Biochemist: The target is a cell wall hydrolase from Lachnospiraceae: MFLDELVKEEQENDPNISTAVAQERISETDSTNIWWLSCTLYHECRSLNDEAQIAVASVIMNRVKSDKFPNTIFEVLIQPGQYAFVNDEIIWGEPDERAIKNAEYVYWNGSQISENVLFQAEFLQGSGVWKQIDNQYFCYE

The starting minibinder is: METPKERRRRELEEEVRKELARRGLTNVPDELIYAAAIVAAKYGSVDQAIDRLIDQRRRFRRLRNR

Here is the predicted structure of the unmutated complex.
């Protein structure tokens, strides 16, 4: 969706705001999404290599696009039993520069893995393993 | 059915909204209000939760711009 279309949508939701205010809100939305994603990478896989972090972020983006999951990063992350948010660890870890770079890369470029890879855990799930990275299994739906 | 933990979170969200309004902070996305409520449940203080989130977002912005 192009920036002009996003600005029009924001102004439809709040018709008294200027174009500049709408653009600022869109920029804040992207910044907040990258923040959530980077915190999650830091909390879930700060000790793993870049390939693993990109795969974890890619699973989150795949879920956002899937009709089987919520359609925002935040709602995906707060699903019960899925990520640390439900264990009162949300926002406790400060992301480092590496987690931020990996989150930003995946956020702007989209998922770097097959869109039907929807699971990541220390155990097998779904219909088969796409890849194992360290102790993490990335699995097809 | 809403659990006691979920009810407390919703009540803390309302307290967060009141405190943000008192500080003159309007336009705060609902997801940040939710996050502040989670932090407030841990700290026992809405004021401290908001301060911590502001500090964390400020640090995030600095690291992102490096």
């Amino acid at each position: 969706m192009f920036l002009d279309e996003l600005v029009k949508e924001e102004q439809e939701n709040d018709p008294n705001i200027s174009t500049a205010v709408a653009q600022e809100r869109i920029s804040e939305t992207d910044s907040t999404n990258i923040w959530w994603l980077s915190c999650t990478l830091y909390h879930e896989c700060r000790s793993l290599n870049d390939e693993a972090q990109i795969a974890v972020a890619s699973v989150i983006m795949n879920r956002v696009k899937s009709d089987k999951f919520p359609n925002t990063i935040f709602e995906v992350l707060i699903q019960p039993g899925q990520y640390a948010f439900v264990n009162d660890e949300i926002i406790w870890g400060e992301p480092d520069e590496r987690a931020i770079k990996n989150a930003e890369y995946v956020y702007w470029n989209g998922s770097q893995i097959s869109e039907n890879v929807l699971f990541q855990a220390e155990f097998l799930q779904g219909s088969g393993v796409w890849k194992q990275i360290d102790n993490q299994y990335f699995c097809y739906e | 059915m809403e659990t006691p933990k979920e009810r407390r979170r919703r009540e803390l969200e309302e307290e967060v909204r009141k405190e943000l309004a008192r500080r003159g902070l309007t336009n705060v996305p609902d997801e940040l209000i939710y996050a502040a409520a989670i932090v407030a449940a841990k700290y026992g203080s809405v004021d401290q939760a908001i301060d911590r989130l502001i500090d964390q977002r400020r640090r995030f912005r600095r690291l992102r711009n490096r």

All structures are predictions, and computation, not measurement, decides whether a replacement helps binding, harms it or leaves it alone.

What happens when binder Arg52 and Gln56 both go to Lys?

Structural biologist: The pair is predicted to weaken binding. Lys52 keeps the arginine's contact with target Trp92. Lys56, where glutamine made only glancing contact, lies against target Trp35 and Trp92 and hydrogen-bonds to the latter's backbone. These added contacts don't explain the setback, and the start remains the running best.

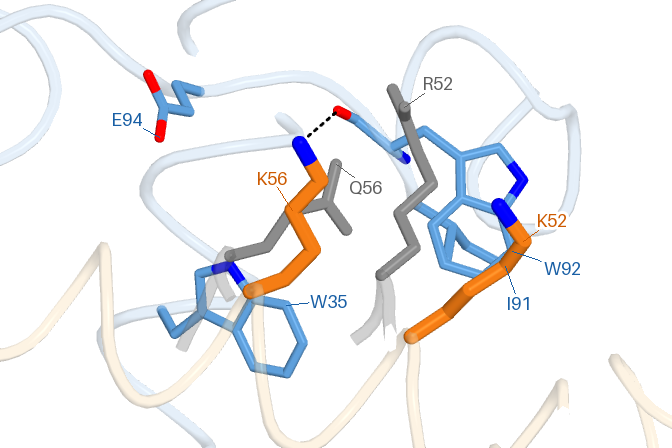
Arg52 to Lys and Gln56 to Lys, with old side chains gray, new ones orange, and target Trp35, Ile91, Trp92 and Glu94 blue. Dashes in these pictures mark polar contacts in a single prediction; some don't hold up in repeat predictions, and the text doesn't count them.

Biochemist: What about Ala36 to Met with Arg61 to Leu?

Structural biologist: That is computed to be favorable, and both carry forward. Position 61, in the binder's third helix, trades a salt bridge with target Glu28 for packing against target Leu3 and Leu6, and the pose shifts. Leucine plausibly suits that nonpolar patch. Residue 36 has no stable target contact either way, though its contribution can't be separated.

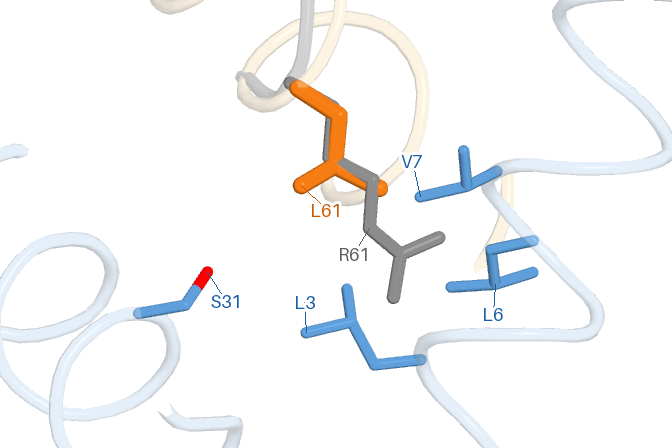
Arg61 to Leu near target Leu3, Leu6 and Val7, with the old binder overlaid on the new pose.

Biochemist: And Arg52 to Lys alone?

Structural biologist: Predicted binding is essentially unchanged, so Arg52 stays. The arginine now has no lasting target partner, and lysine only grazes target Ile91. That casts suspicion on Lys56 in the earlier pair.

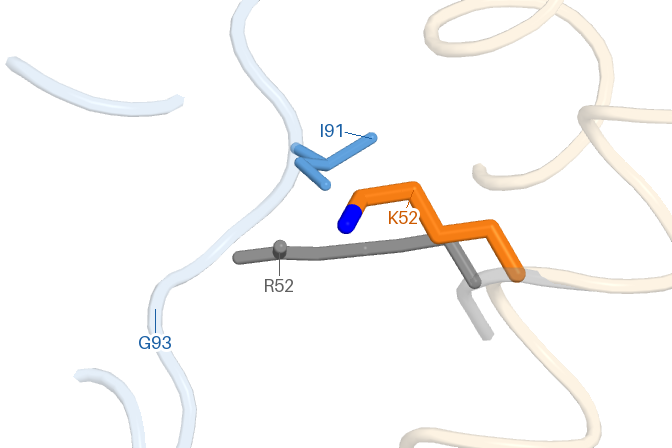
Arg52 to Lys beside target Ile91 and Gly93.

Biochemist: How does a design with Tyr34 to Met, Ala35 to Thr, Ala41 to Lys and Leu61 to Gly fare?

Structural biologist: It is strongly disfavored by the calculation. In the binder's second helix, Tyr34 rests on target Phe74 and Ile78, whereas methionine meets Glu75 in a shifted pose. Thr35 adds target Phe74, residue 41 stays out of contact, and Gly61 gives up target Leu3 and Leu6. Losing nonpolar packing on both helices is a likely cause.

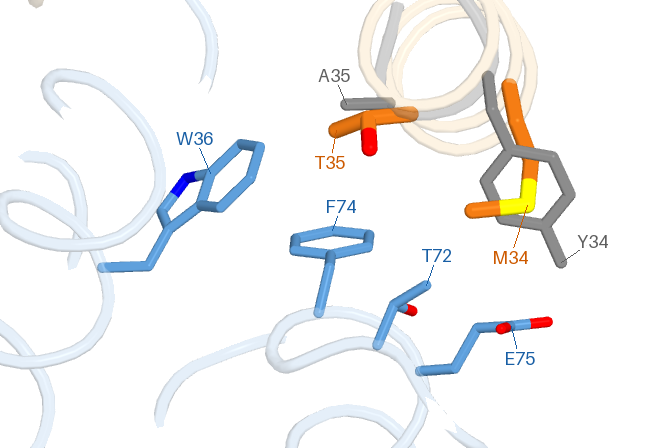
Tyr34 to Met and Ala35 to Thr near target Trp36, Phe74 and Glu75, with the old binder overlaid on the new pose.

Biochemist: What does Ala35 to Val do?

Structural biologist: It is predicted to strengthen binding and joins the running best. Alanine reaches only target Trp36, while valine also reaches Phe74 and Trp92. This replacement comes alone, so it earns the credit; its two extra methyl groups probably fill space among those aromatic rings.

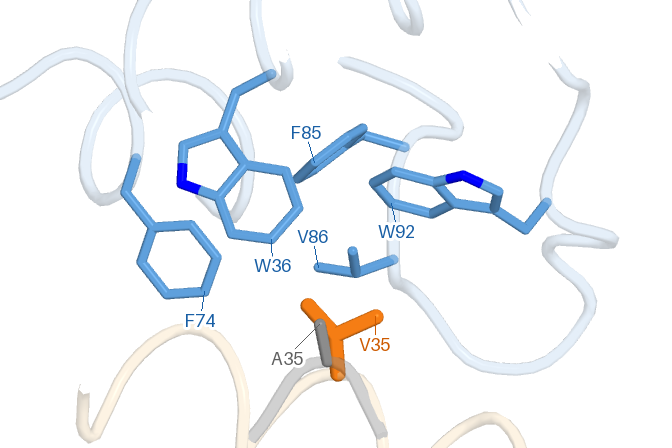
Ala35 to Val among target Trp36, Phe74 and Trp92.

Biochemist: And Glu31 to Asp with Arg58 to Ser?

Structural biologist: The calculation finds little difference, and neither is kept. Although the pose moves, the shorter Asp31 preserves the hydrogen bond to target Trp36 and the packing with Trp36 and Phe74. Ser58 loses arginine's contact with target Leu6 and its salt bridge to Glu9, suggesting those are dispensable.

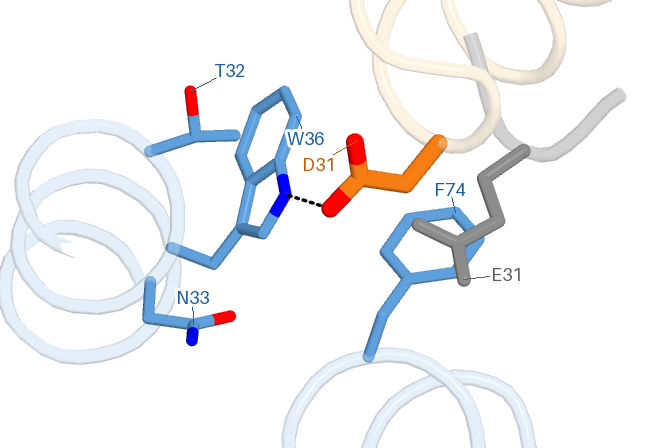
Glu31 to Asp beside target Trp36 and Phe74.

Biochemist: What comes of Arg57 to Tyr with Leu61 to Gly?

Structural biologist: They are predicted to diminish binding sharply, leaving no reliable pose. In the running best, Arg57 lies along target Leu3, Leu6 and Trp35 and hydrogen-bonds to Ser31, while binder Leu61 also meets Leu6. Tyrosine may not reproduce arginine's flexible reach, and glycine removes packing and can loosen a helix. Either could be responsible.

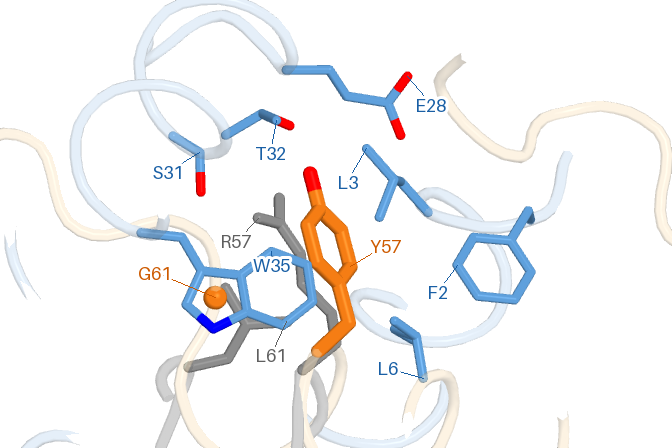
Arg57 to Tyr and Leu61 to Gly, overlaid on the earlier pose near target Leu3, Leu6, Ser31 and Trp35.

Biochemist: How about Ile33 to Val with Tyr43 to Leu?

Structural biologist: This design is favored by the calculation and becomes the running best. Neither second-helix position holds a target contact before or after. Elsewhere, binder Arg62 gains target Ile17, and binder Arg57 loses its hydrogen bond to target Ser31. The contacts offer no clear reason for the gain.

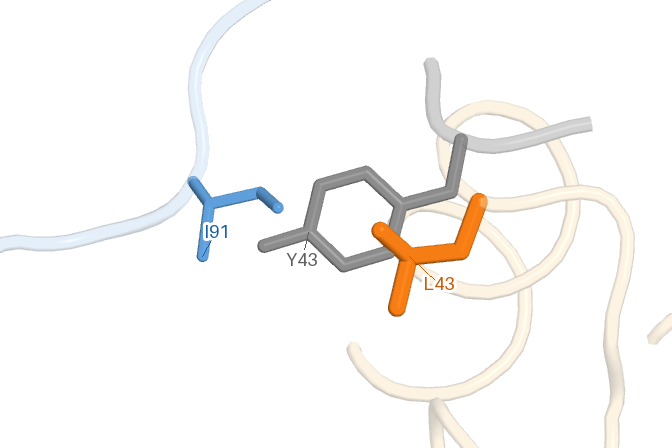
Tyr43 to Leu, shown with target Ile91.

Biochemist: What about Val28 to Phe, Lys42 to Asn, Arg52 to Trp and Ile54 to Val?

Structural biologist: Together they are computed to be highly unfavorable, and the binder can't be placed with confidence. Its loop residue Val28 had rested against target Phe2, while the other three only skimmed the target. The two bulky aromatics may be hard to accommodate, but no single culprit emerges.

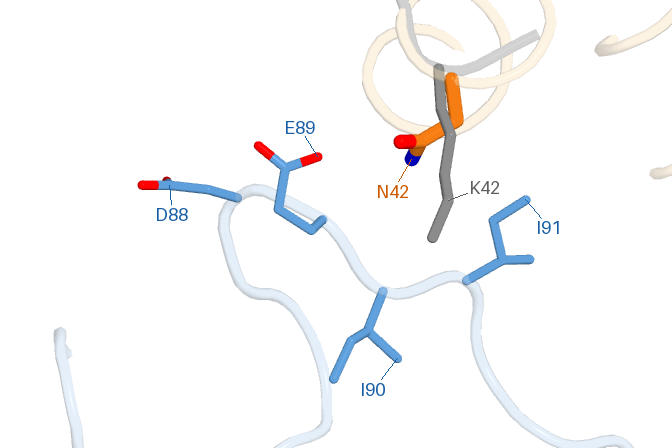
Lys42 to Asn, overlaid on the earlier pose near target Glu89 and Ile90.

Biochemist: And Asn27 to Leu, Glu31 to Pro, Val39 to Ser and Arg64 to Tyr?

Structural biologist: That set is predicted to weaken binding greatly. Pro31 still sits against target Trp36 and Phe74 but lacks glutamate's hydrogen bond to Trp36. Tyr64 adds packing while giving up salt bridges to target Glu24 and Glu104. Binder positions 27 and 39 make slight contact at most. The lost hydrogen bond, which Asp31 preserved, may be part of the cost.

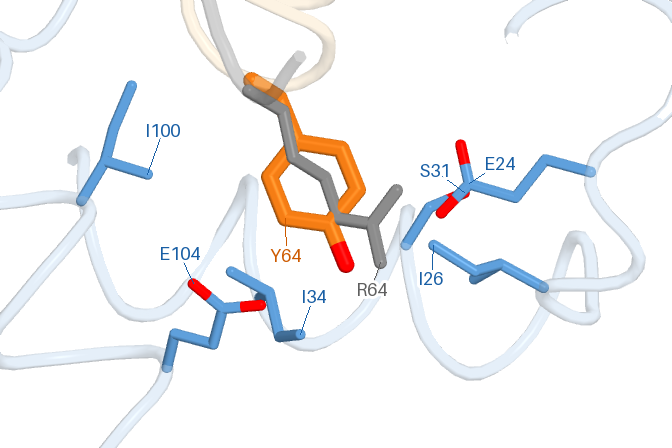
Arg64 to Tyr among target Glu24, Ile34, Ile100 and Glu104.

Biochemist: What follows from Gln56 to Glu, Phe60 to Trp, Arg62 to Glu and Leu63 to Gln?

Structural biologist: The calculation heavily disfavors them. Phe60 nestles against target Ile34, Trp35 and Ile100. Tryptophan keeps those and hydrogen-bonds to target Ser31, but the pose shifts and contacts with target Phe2 are lost. Glu56 loses target Glu94, Glu62 loses the salt bridge to target Glu10, and Gln63 only brushes target Ile100. The larger ring may displace the binder, and the new acids may be repelled by this acidic surface.

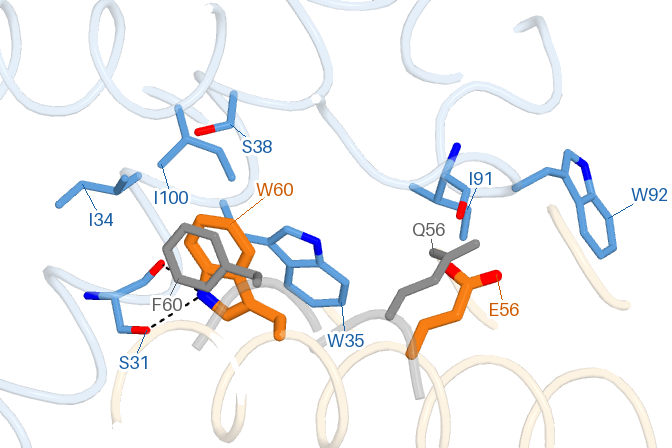
Phe60 to Trp and Gln56 to Glu near target Ser31, Ile34, Trp35 and Trp92.

Biochemist: Suppose Phe60 to Trp comes with Leu32 to Thr, Arg57 to Glu and Arg62 to Tyr?

Structural biologist: That is predicted to diminish binding severely, with no trustworthy pose to inspect. Leu32 had covered target Phe2 and Trp35, and threonine offers less nonpolar surface. Glu57 reverses the charge of a residue that lay on target Trp35 and hydrogen-bonded to Thr32. Both Trp60 designs fare badly, though neither isolates it.

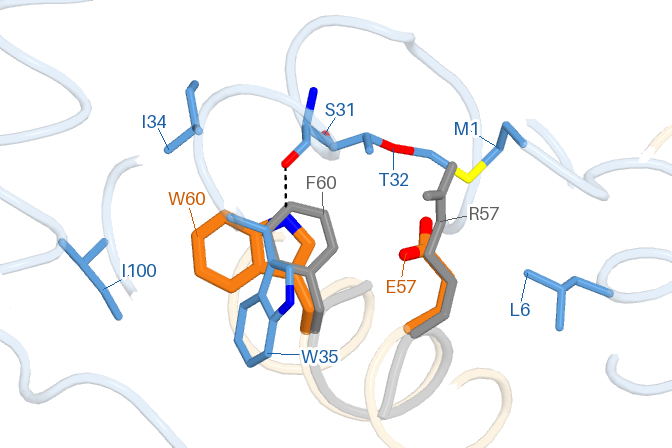
Phe60 to Trp and Arg57 to Glu with target Thr32, Ile34, Trp35 and Ile100.

Biochemist: What does Gln56 to Lys do by itself?

Structural biologist: It is computed to be unfavorable, so Gln56 stays. Glutamine leans on target Glu94; lysine forms a salt bridge there and both packs against target Trp92 and hydrogen-bonds to its backbone. Meanwhile, binder Val35 loses Trp92. Lysine may disturb packing around that ring, and in both designs containing it, extra contacts bring no predicted benefit.

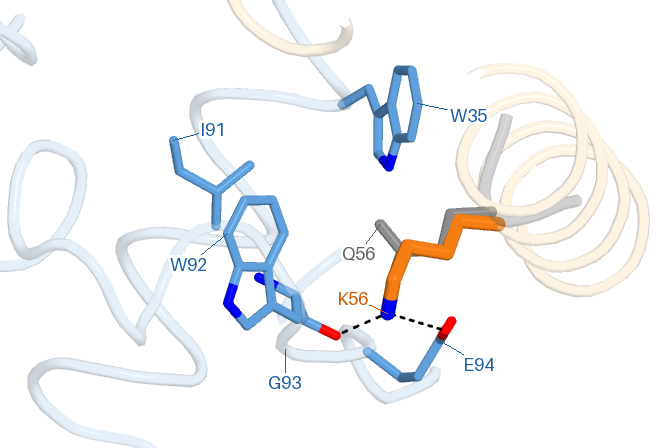
Gln56 to Lys beside target Trp92 and Glu94.

Biochemist: How about Pro29 to Asn, Leu32 to Ile, Arg64 to Leu and Asn65 to Leu?

Structural biologist: These are predicted to boost binding, and all four carry forward. Ile32 keeps target Trp35 and exchanges Phe2 for Trp36. Leu64 gives up arginine's salt bridges and settles against target Ser31, Ile34 and Glu104. Asn29 touches the target more lightly than proline did, and residue 65 stays marginal. Better nonpolar fit at 32 and 64 is plausible, though unproven. Since those salt bridges can go, their loss alone probably doesn't explain the Tyr64 design.

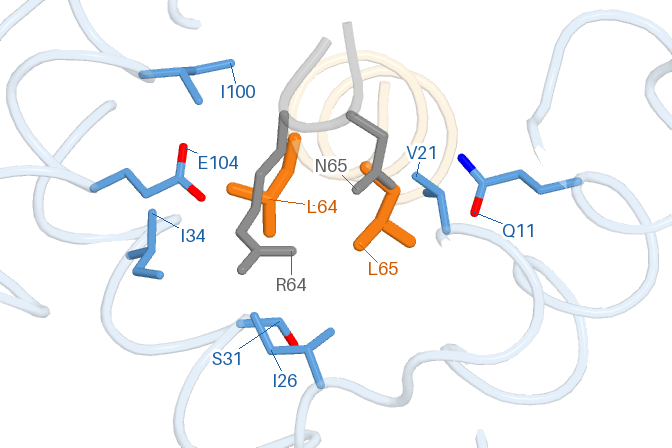
Arg64 to Leu and Asn65 to Leu near target Ile26, Ser31, Ile34 and Glu104.

Biochemist: And Leu25 to Val with Leu63 to Lys?

Structural biologist: Predicted binding holds about level, and neither is adopted. Val25, in a binder loop, newly reaches target Met1 and Phe2. Lys63 keeps target Ile100, adding a salt bridge to Glu94 and a hydrogen bond to the Pro95 backbone. Losses elsewhere, including binder Arg57's hydrogen bond to target Thr32, may offset these gains.

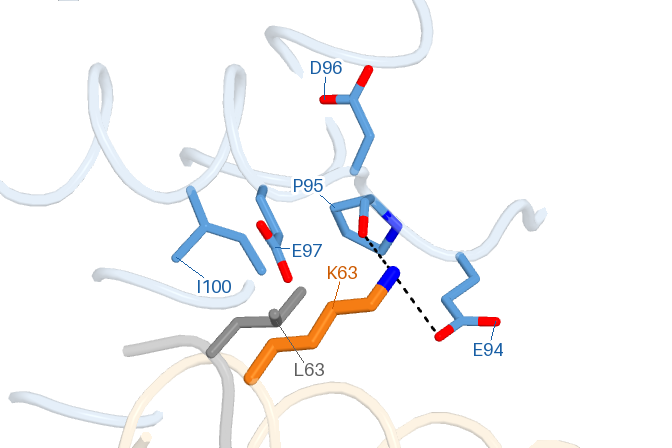
Leu63 to Lys near target Glu94, Pro95 and Ile100.

Biochemist: What happens with Phe60 to Leu and Leu61 to Pro?

Structural biologist: The pair is strongly disfavored by the calculation, which finds no dependable pose. Leucine would offer less surface than Phe60 to target Ile34, Trp35 and Ile100. Proline replaces a leucine resting on target Val7 and, lacking a backbone amide hydrogen, probably disrupts the binder's third helix.

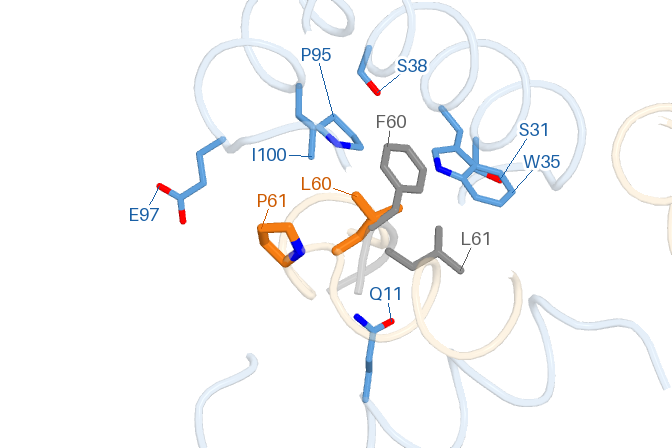
Phe60 to Leu and Leu61 to Pro, overlaid on the earlier pose near target Trp35 and Ile100.

Biochemist: And Phe60 to Pro alone?

Structural biologist: It is predicted to weaken binding drastically, again without a convincing pose. This isolates position 60, but proline both removes the aromatic ring and is likely to distort the helix, so the two effects remain entangled.

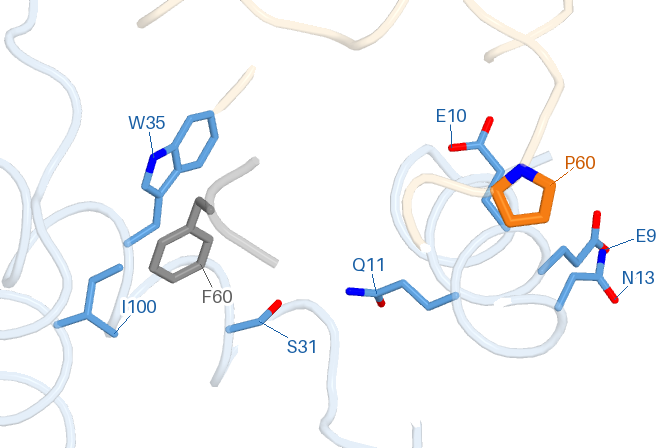
Phe60 to Pro, overlaid on the earlier pose near target Ser31, Trp35 and Ile100.

Biochemist: What about Arg62 to Val with Leu65 to Arg?

Structural biologist: They are computed to be roughly neutral, so the running best stands. Val62 drops the salt bridge to target Glu10, and Arg65 loses leucine's faint contact with target Gln11 and Ile26. Those interactions appear to contribute little.

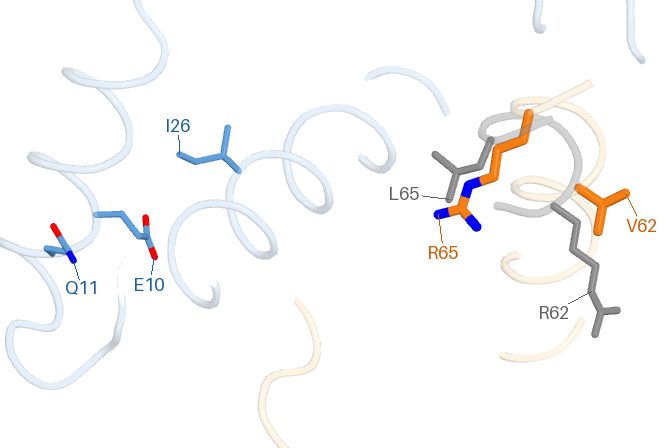
Arg62 to Val and Leu65 to Arg with target Glu10, Gln11 and Ile26.

Biochemist: Which design is best overall?

Structural biologist: The one combining Asn29, Ile32, Val33, Val35, Met36, Leu43, Leu61, Leu64 and Leu65. It is predicted to bind far better than the start, with a confidently modelled interface. Its sequence is: METPKERRRRELEEEVRKELARRGLTNVNDEIVYVMAIVAAKLGSVDQAIDRLIDQRRRFLRLLLR

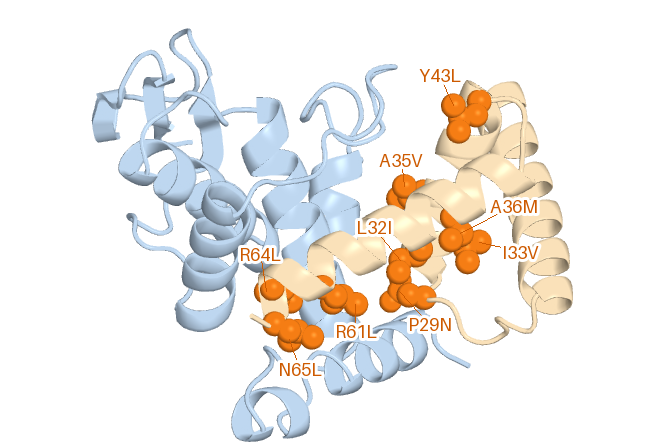
The final complex, with the target pale blue, the binder pale orange and side chains that differ from the start as orange spheres.

Biochemist: So what does this target want from a binder?

Structural biologist: The predictions favor two intact helices presenting well-sized nonpolar side chains. On the binder's second helix, Val35 against target Trp36 and Phe74 is the clearest single gain. Around it, the favored design has Ile32 on target Trp35 and Trp36, aromatic Tyr34 on target Phe74 and Ile78, and an acid at 31, where either Glu or Asp hydrogen-bonds to target Trp36.

On the third helix, they favor Phe60 against target Ile34, Trp35 and Ile100, and Arg57 across target Trp35 with hydrogen bonds to Ser31 and Thr32. Leucines suit 61 and 64, facing target Val7 and Ile34 respectively, and neutral glutamine suits 56. Much of this evidence comes from combined replacements.

The predictions argue against Lys56 and Pro60 and, less directly, against resizing Phe60, replacing Arg57, or putting proline at 31 or glycine or proline at 61. Salt bridges from binder positions 58, 62 and 63 appear optional, so an added charge pair is no assurance of stronger predicted binding.